Nanobody substitutions against the serine-protein kinase RsbW

Target, serine-protein kinase RsbW from Tissierellia: MNDKIELKLPSKPEYISLIRLTASSIANNIDLNVDEIEDIKVCISEACINVLNFADTEEINVLFNLKEDGIYIEIKDVLEDIPEDVEHSKQGIMGLLIINSLMDSVEFKDSHIIMIKYI

Starting nanobody, numbered sequentially along the chain: QVQLQESGGGLVQPGGSLRLSCAASGSISSFIATGWYRQAPGKQRELVAAILRNGSIYYADSVKGRFTISRDNAKNTVYLQMNSLKPEDTAVYYCTARDDILLKDYWGQGTQVTVSS

Predicted complex (target, then binder):
Amino acid sequence: MNDKIELKLPSKPEYISLIRLTASSIANNIDLNVDEIEDIKVCISEACINVLNFADTEEINVLFNLKEDGIYIEIKDVLEDIPEDVEHSKQGIMGLLIINSLMDSVEFKDSHIIMIKYI
Amino acid sequence: QVQLQESGGGLVQPGGSLRLSCAASGSISSFIATGWYRQAPGKQRELVAAILRNGSIYYADSVKGRFTISRDNAKNTVYLQMNSLKPEDTAVYYCTARDDILLKDYWGQGTQVTVSS
Repeated sequence: MNDKIELKLPSKPEYISLIRLTASSIANNIDLNVDEIEDIKVCISEACINVLNFADTEEINVLFNLKEDGIYIEIKDVLEDIPEDVEHSKQGIMGLLIINSLMDSVEFKDSHIIMIKYI
Repeated sequence: QVQLQESGGGLVQPGGSLRLSCAASGSISSFIATGWYRQAPGKQRELVAAILRNGSIYYADSVKGRFTISRDNAKNTVYLQMNSLKPEDTAVYYCTARDDILLKDYWGQGTQVTVSS
């Protein structure tokens, strides 16, 4: 399995719920339990809030990649190194902590976060 | 609106212990994270400990092995047990919680901890 689902949405907080619903629908089709699906939805929300707070972009870009070993979620323009002296810095630092704690693997490449939940 | 109220701060000698409590006006089981920050004079506020909804726990390196975070969902309370206190632990300690729905952070007003001879 190597299905790819891509969302490109305006960079506005009201679209985070659509991304969460999409993630829930996709994850229900693979062997993940309810708690794992909720963790994915929380982590997507934290990553999208990072984009809203720290990126100078008009779009939120999410790629879901369904692989044989799990779900791979890429979100563009997520800032890894959050300066401590900017607005929302504490929220952003806690958000990255939550992502690293709830996902099985987290990696940053080319201003993208790649979050993985293995099945 | 969720309100957080800290208690248990005070003056203690080096090597002593304190237990901080943070009572929430709403259910803490609904927050994705609850925890403690501290701010020493002239320094930025730093994360000390956090407990996530799934039970995962984080400690800052400076407090590992000395501090223990826990929660009592029935009492809507988060605790920070602080043992082997050092003068460098002197700070205002703030309780924080992050809700799932709005991804907002809620903060208490802080409680002073002073470790001095």

All structures and outcomes described here are computed predictions, and none has been verified by measurement.

1. S30R/R98Y is worth a look, because it is predicted to bind far less well than the reference (the best design so far, here the starting nanobody). Binder S30, in CDR1, has no steady target contact. Binder R98, in CDR3, forms a salt bridge with target E46, hydrogen-bonds to the backbone of target Q91, and lies against both and target M94. The mutant cannot be placed reliably on the target. Losing the arginine is the likelier cause, though neither substitution is isolated.

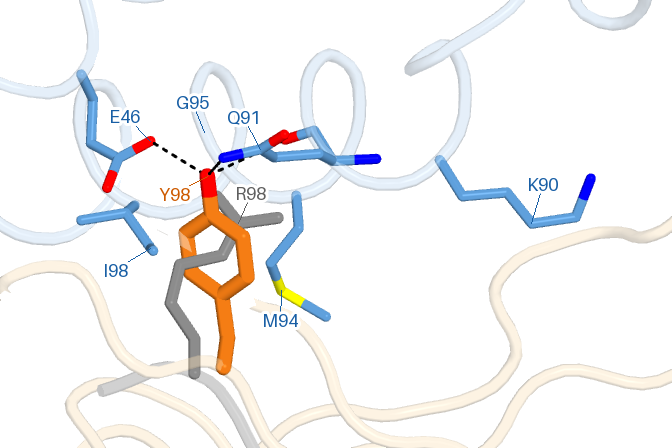
R98Y beside target E46, Q91 and M94, with the old side chain in gray, the new one in orange and target residues in blue. In every panel, a dashed line is a polar contact in that particular model; only those that persist from model to model count as bonds in the text.

2. As long as R98L is included, the binder is expected to fall far short of the reference. Leucine offers nonpolar surface but can reproduce neither the salt bridge to target E46 nor the hydrogen bond to target Q91. No dependable binding mode emerges, which suggests that the arginine anchors the complex.

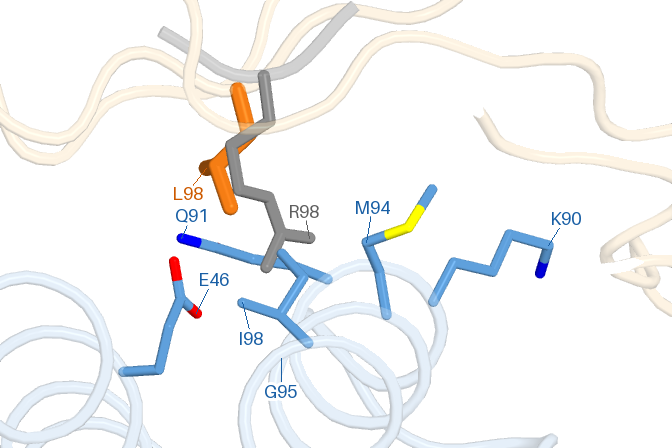
R98L with target E46, Q91, M94 and I98.

3. Here is the call for L103H: predicted binding is up. In CDR3, binder L103 rests against target S45 and I49, while histidine keeps only I49. Binder R98 stops packing against target E46 but retains its salt bridge, and binder D100 no longer sits near the like-charged target E38. Relief of that repulsion may explain the gain. L103H is carried forward in the new reference.

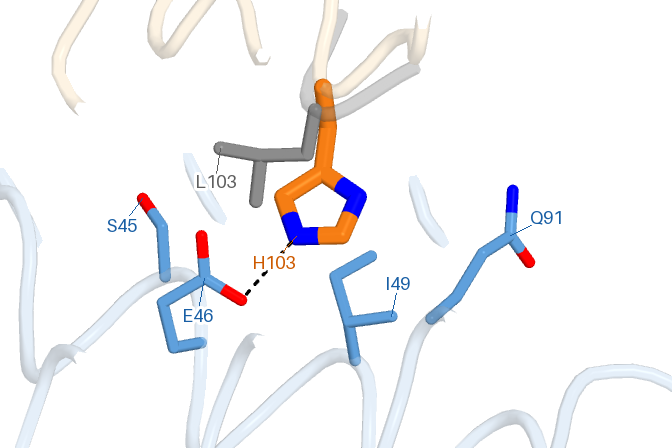
L103H with target S45, E46, I49 and Q91.

4. A33L/R98F deserves a look, because it greatly impairs modelled binding. Binder A33, in CDR1, sits against target I98, where leucine may be too bulky, and phenylalanine cannot supply the polar bonds of binder R98. The mutant has no trustworthy placement. Losing the arginine could account for this alone, so the effect of A33L is unresolved.

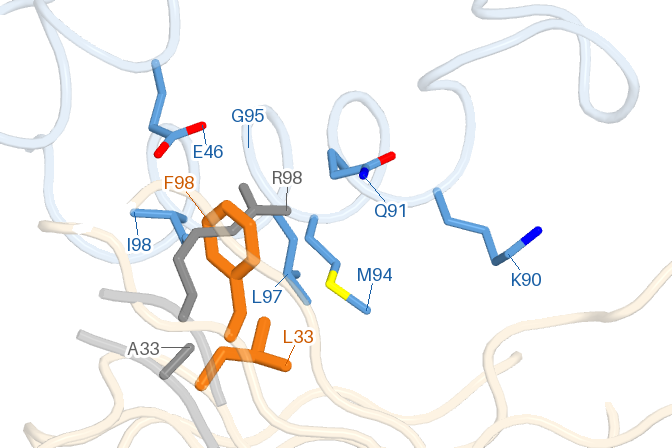
A33L/R98F with target E46, Q91, M94 and I98.

5. With L52S included, the binder is predicted to underperform the reference. Binder L52, in CDR2, covers the hydrophobic target residues I98 and L102, whereas serine only grazes target S101 and L102. Binder R45 also loses target K90, binder N54 loses target L102, and binder D100 loses its salt bridge to target R20. A small polar side chain probably leaves this helical surface poorly covered.

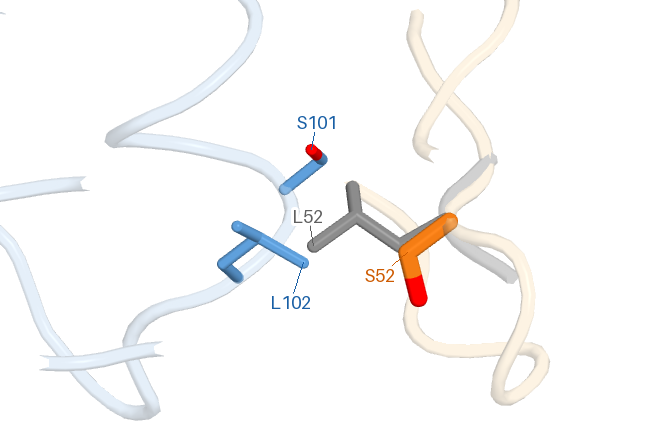
L52S with target S101 and L102, the old binder laid onto the new pose.

6. The call for L52F is that predicted binding is sharply up. Phenylalanine keeps target I98 and exchanges target L102 for L97 and S101, while binder H103 gains contact with target V42. The broad nonpolar ring seems to fit this helix face better than leucine. The salt bridge from binder D100 to target R20 disappears here too, so it appears dispensable. The reference now carries L52F/L103H.

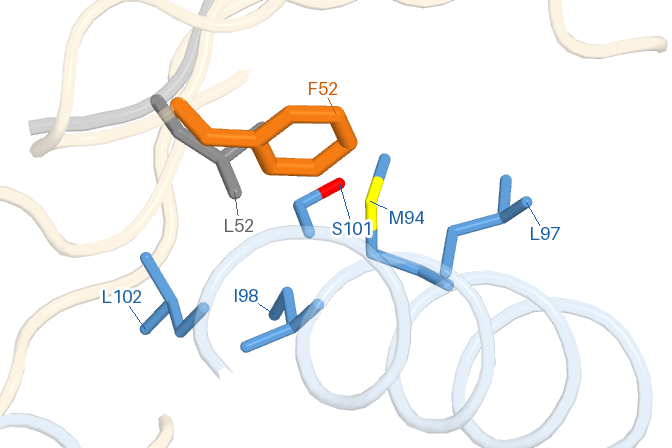
L52F with target L97, I98, S101 and L102.

7. D105Q merits a look, because it weakens predicted binding. This CDR3 position is peripheral: aspartate just brushes target Q91, and glutamine just brushes target M94. Binder R98, however, loses its packing against target M94. The aspartate may help position the arginine, although its own target contacts do not explain the result.

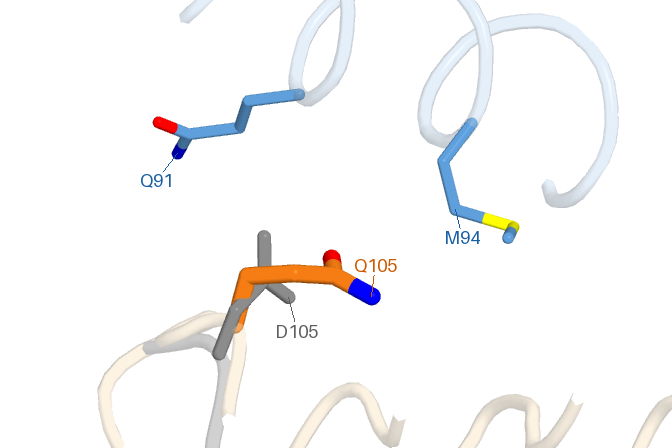
D105Q with target Q91 and M94.

8. As long as it carries R53Y/R98L, the binder is expected to trail the reference badly. In CDR2, the salt bridge from binder R53 to target D39 becomes a tyrosine hydrogen bond, with added packing against target V42 and L102. Binder L98 holds only target M94, giving up the arginine's polar bonds, and binder N54 loses its hydrogen bond to target S101. R98L is already very damaging alone, so R53Y cannot be judged.

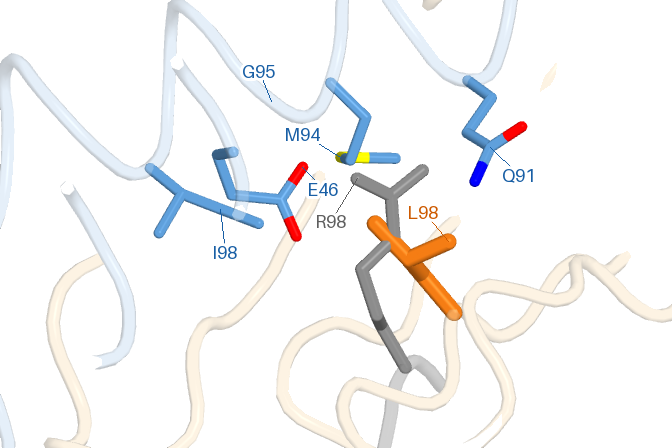
R98L with target E46, Q91, M94 and I98.

9. Here is the call for R98M: computed binding is far down. Methionine is long and flexible like arginine, but has no charge to pair with target E46 and no side-chain donor for the backbone of target Q91. No reliable complex is found, suggesting that length alone is insufficient, even with binder F52 present.

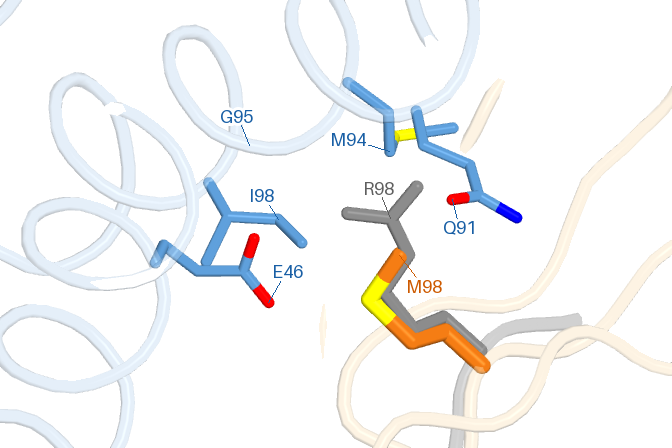
R98M with target E46, Q91, M94 and I98.

10. F52I/R98Y is worth examining, because it lowers predicted binding. Binder I52 contacts target L97, S101 and L102 but lets go of target I98. Binder Y98 hydrogen-bonds to target E46 and lies against it and target I98, without the salt bridge or the bond to target Q91. Binder H103 also loses packing against target V42, S45 and E46. The remaining polar link might explain why this drop is milder than for the earlier R98 mutants, but the two substitutions cannot be separated.

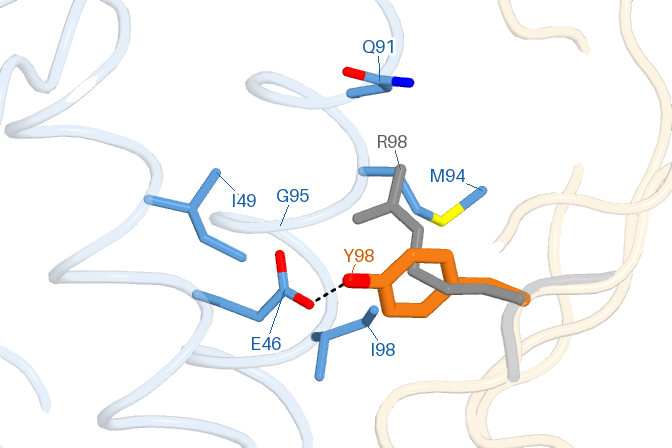
R98Y with target E46, I49, Q91 and I98.

11. With F52Y in place, the binder is predicted to fall well below the reference. Tyrosine keeps target I98 and S101 but loses target L97, and a new backbone hydrogen bond from binder H103 to target Q91 does not compensate. The contacts change little for so large a loss. One possibility is that the added hydroxyl is costly to accommodate against a mostly nonpolar surface.

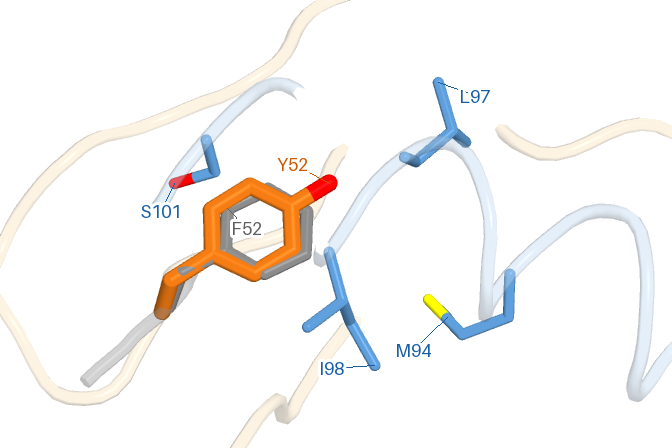
F52Y with target M94, L97, I98 and S101.

12. The call for F52D/R98K is that modelled binding is steeply down. Binder D52 hydrogen-bonds to target S101 but gives up the ring's packing, and binder N54 loses its bond to that serine's backbone. Binder K98 preserves the salt bridge to target E46 and contact with target M94 and I98, but loses target Q91. A charge on the hydrophobic patch is a plausible cause, leaving open whether lysine alone would be tolerated.

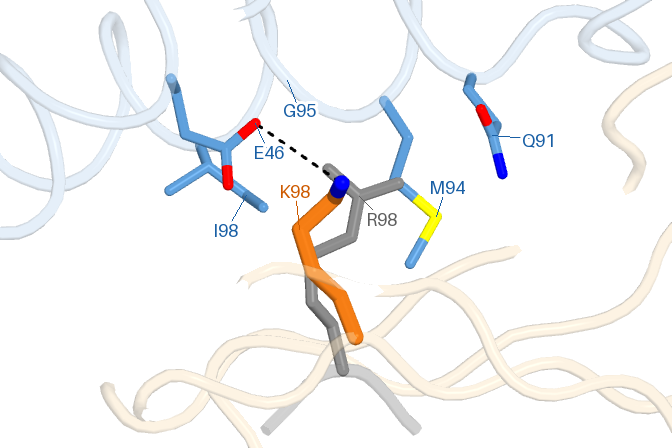
R98K with target E46, Q91, M94 and I98.

13. I32V/A33K is worth a look, because it severely impairs predicted binding. In CDR1, binder I32 nestles against target V42 and I98, and binder A33 also meets target I98. Valine shortens one side chain, while lysine puts a long, charged one beside a nonpolar residue. Either could disrupt the fit, and the mutant yields no credible complex to inspect.

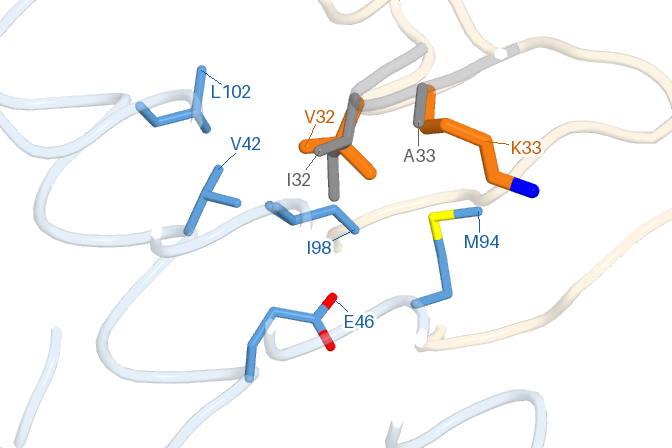
I32V/A33K with target V42, M94 and I98.

14. As long as N54F/Y58E is included, the binder is expected to lag far behind the reference. In CDR2, binder N54 hydrogen-bonds to the backbone of target S101 and touches target L102, whereas phenylalanine lies against the acidic target D35 and D39. Binder Y58 covers target L97, which glutamate scarcely reaches. The bonds from binder R53 to target D39 and from binder R98 to target Q91 also break. Both new side chains look mismatched to their surroundings, and either may be responsible.

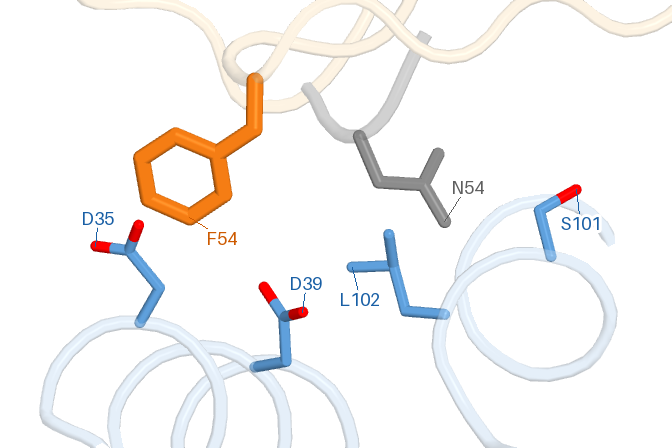
N54F with target D35, D39, S101 and L102.

15. Here is the call for A50Y/S56G: predicted binding is far down. In CDR2, binder A50 lightly touches target M94, while tyrosine presses against target M94 and L97. Binder position 56 only skims target S101 before and after. Binder D100 regains its salt bridge to target R20, but binder A33, L47 and H103 lose target I98, M94 and V42, respectively. The tyrosine may wedge the surfaces apart, or the glycine may loosen the loop.

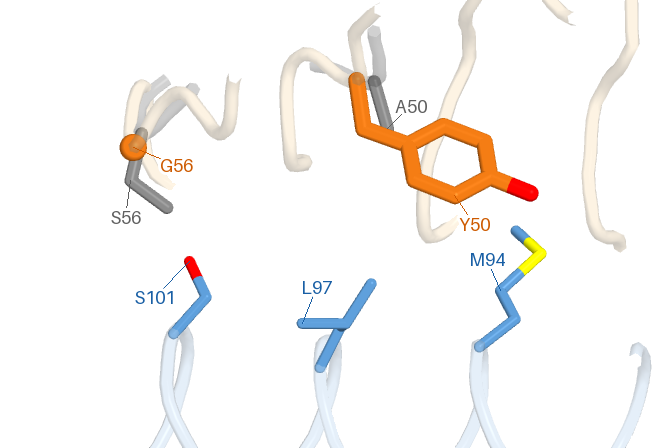
A50Y/S56G with target M94, L97 and S101.

16. T34M/I57T deserves a look, because it improves predicted binding. Neither binder position 34, in CDR1, nor 57, in CDR2, steadily contacts the target before or after. Binder R53 gains a hydrogen bond to the backbone of target E38, perhaps through a shift in loop shape. Direct contacts do not explain the gain, and neither substitution can be credited alone. Both are carried forward.

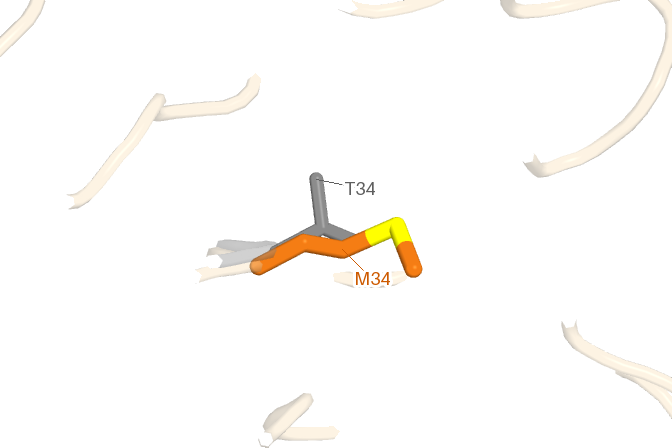
T34M, with no target residue close enough to be drawn.

The best design overall carries T34M/L52F/I57T/L103H and is predicted to bind far better than the starting nanobody: QVQLQESGGGLVQPGGSLRLSCAASGSISSFIAMGWYRQAPGKQRELVAAIFRNGSTYYADSVKGRFTISRDNAKNTVYLQMNSLKPEDTAVYYCTARDDILHKDYWGQGTQVTVSS

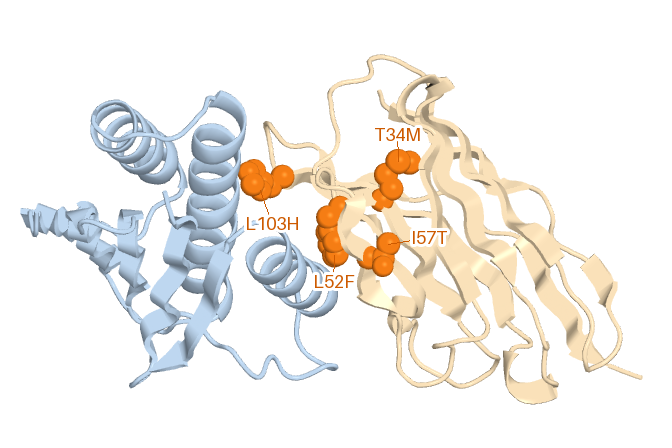
The final complex, with the target in pale blue, the binder in pale orange and side chains that differ from the start as orange spheres.

Against RsbW, the predictions favor a binder that pairs a charged anchor with close coverage of the hydrophobic helix face around target M94, L97, I98 and L102. The anchor is binder R98, which bridges to target E46 and bonds to the backbone of target Q91. Binder position 52 does best with phenylalanine, a nonpolar ring, and position 103 prefers histidine to leucine. In the final complex, that histidine lies along target V42, S45, E46 and I49 and hydrogen-bonds to target E46.

Around these, the favored design keeps binder I32, L47 and Y58 for packing, small residues at 33 and 50, and binder R53 and N54 for polar bonds to target D39 and S101. Binder framework residues Y37, R45 and W107 rest against target K90. These supporting roles are inferred from contacts or paired substitutions. The predictions also favor keeping binder D105 and including T34M/I57T together. They argue against replacing binder R98 or putting a polar group at position 52, even a tyrosine hydroxyl, and more tentatively against adding bulk at binder positions 33 and 50.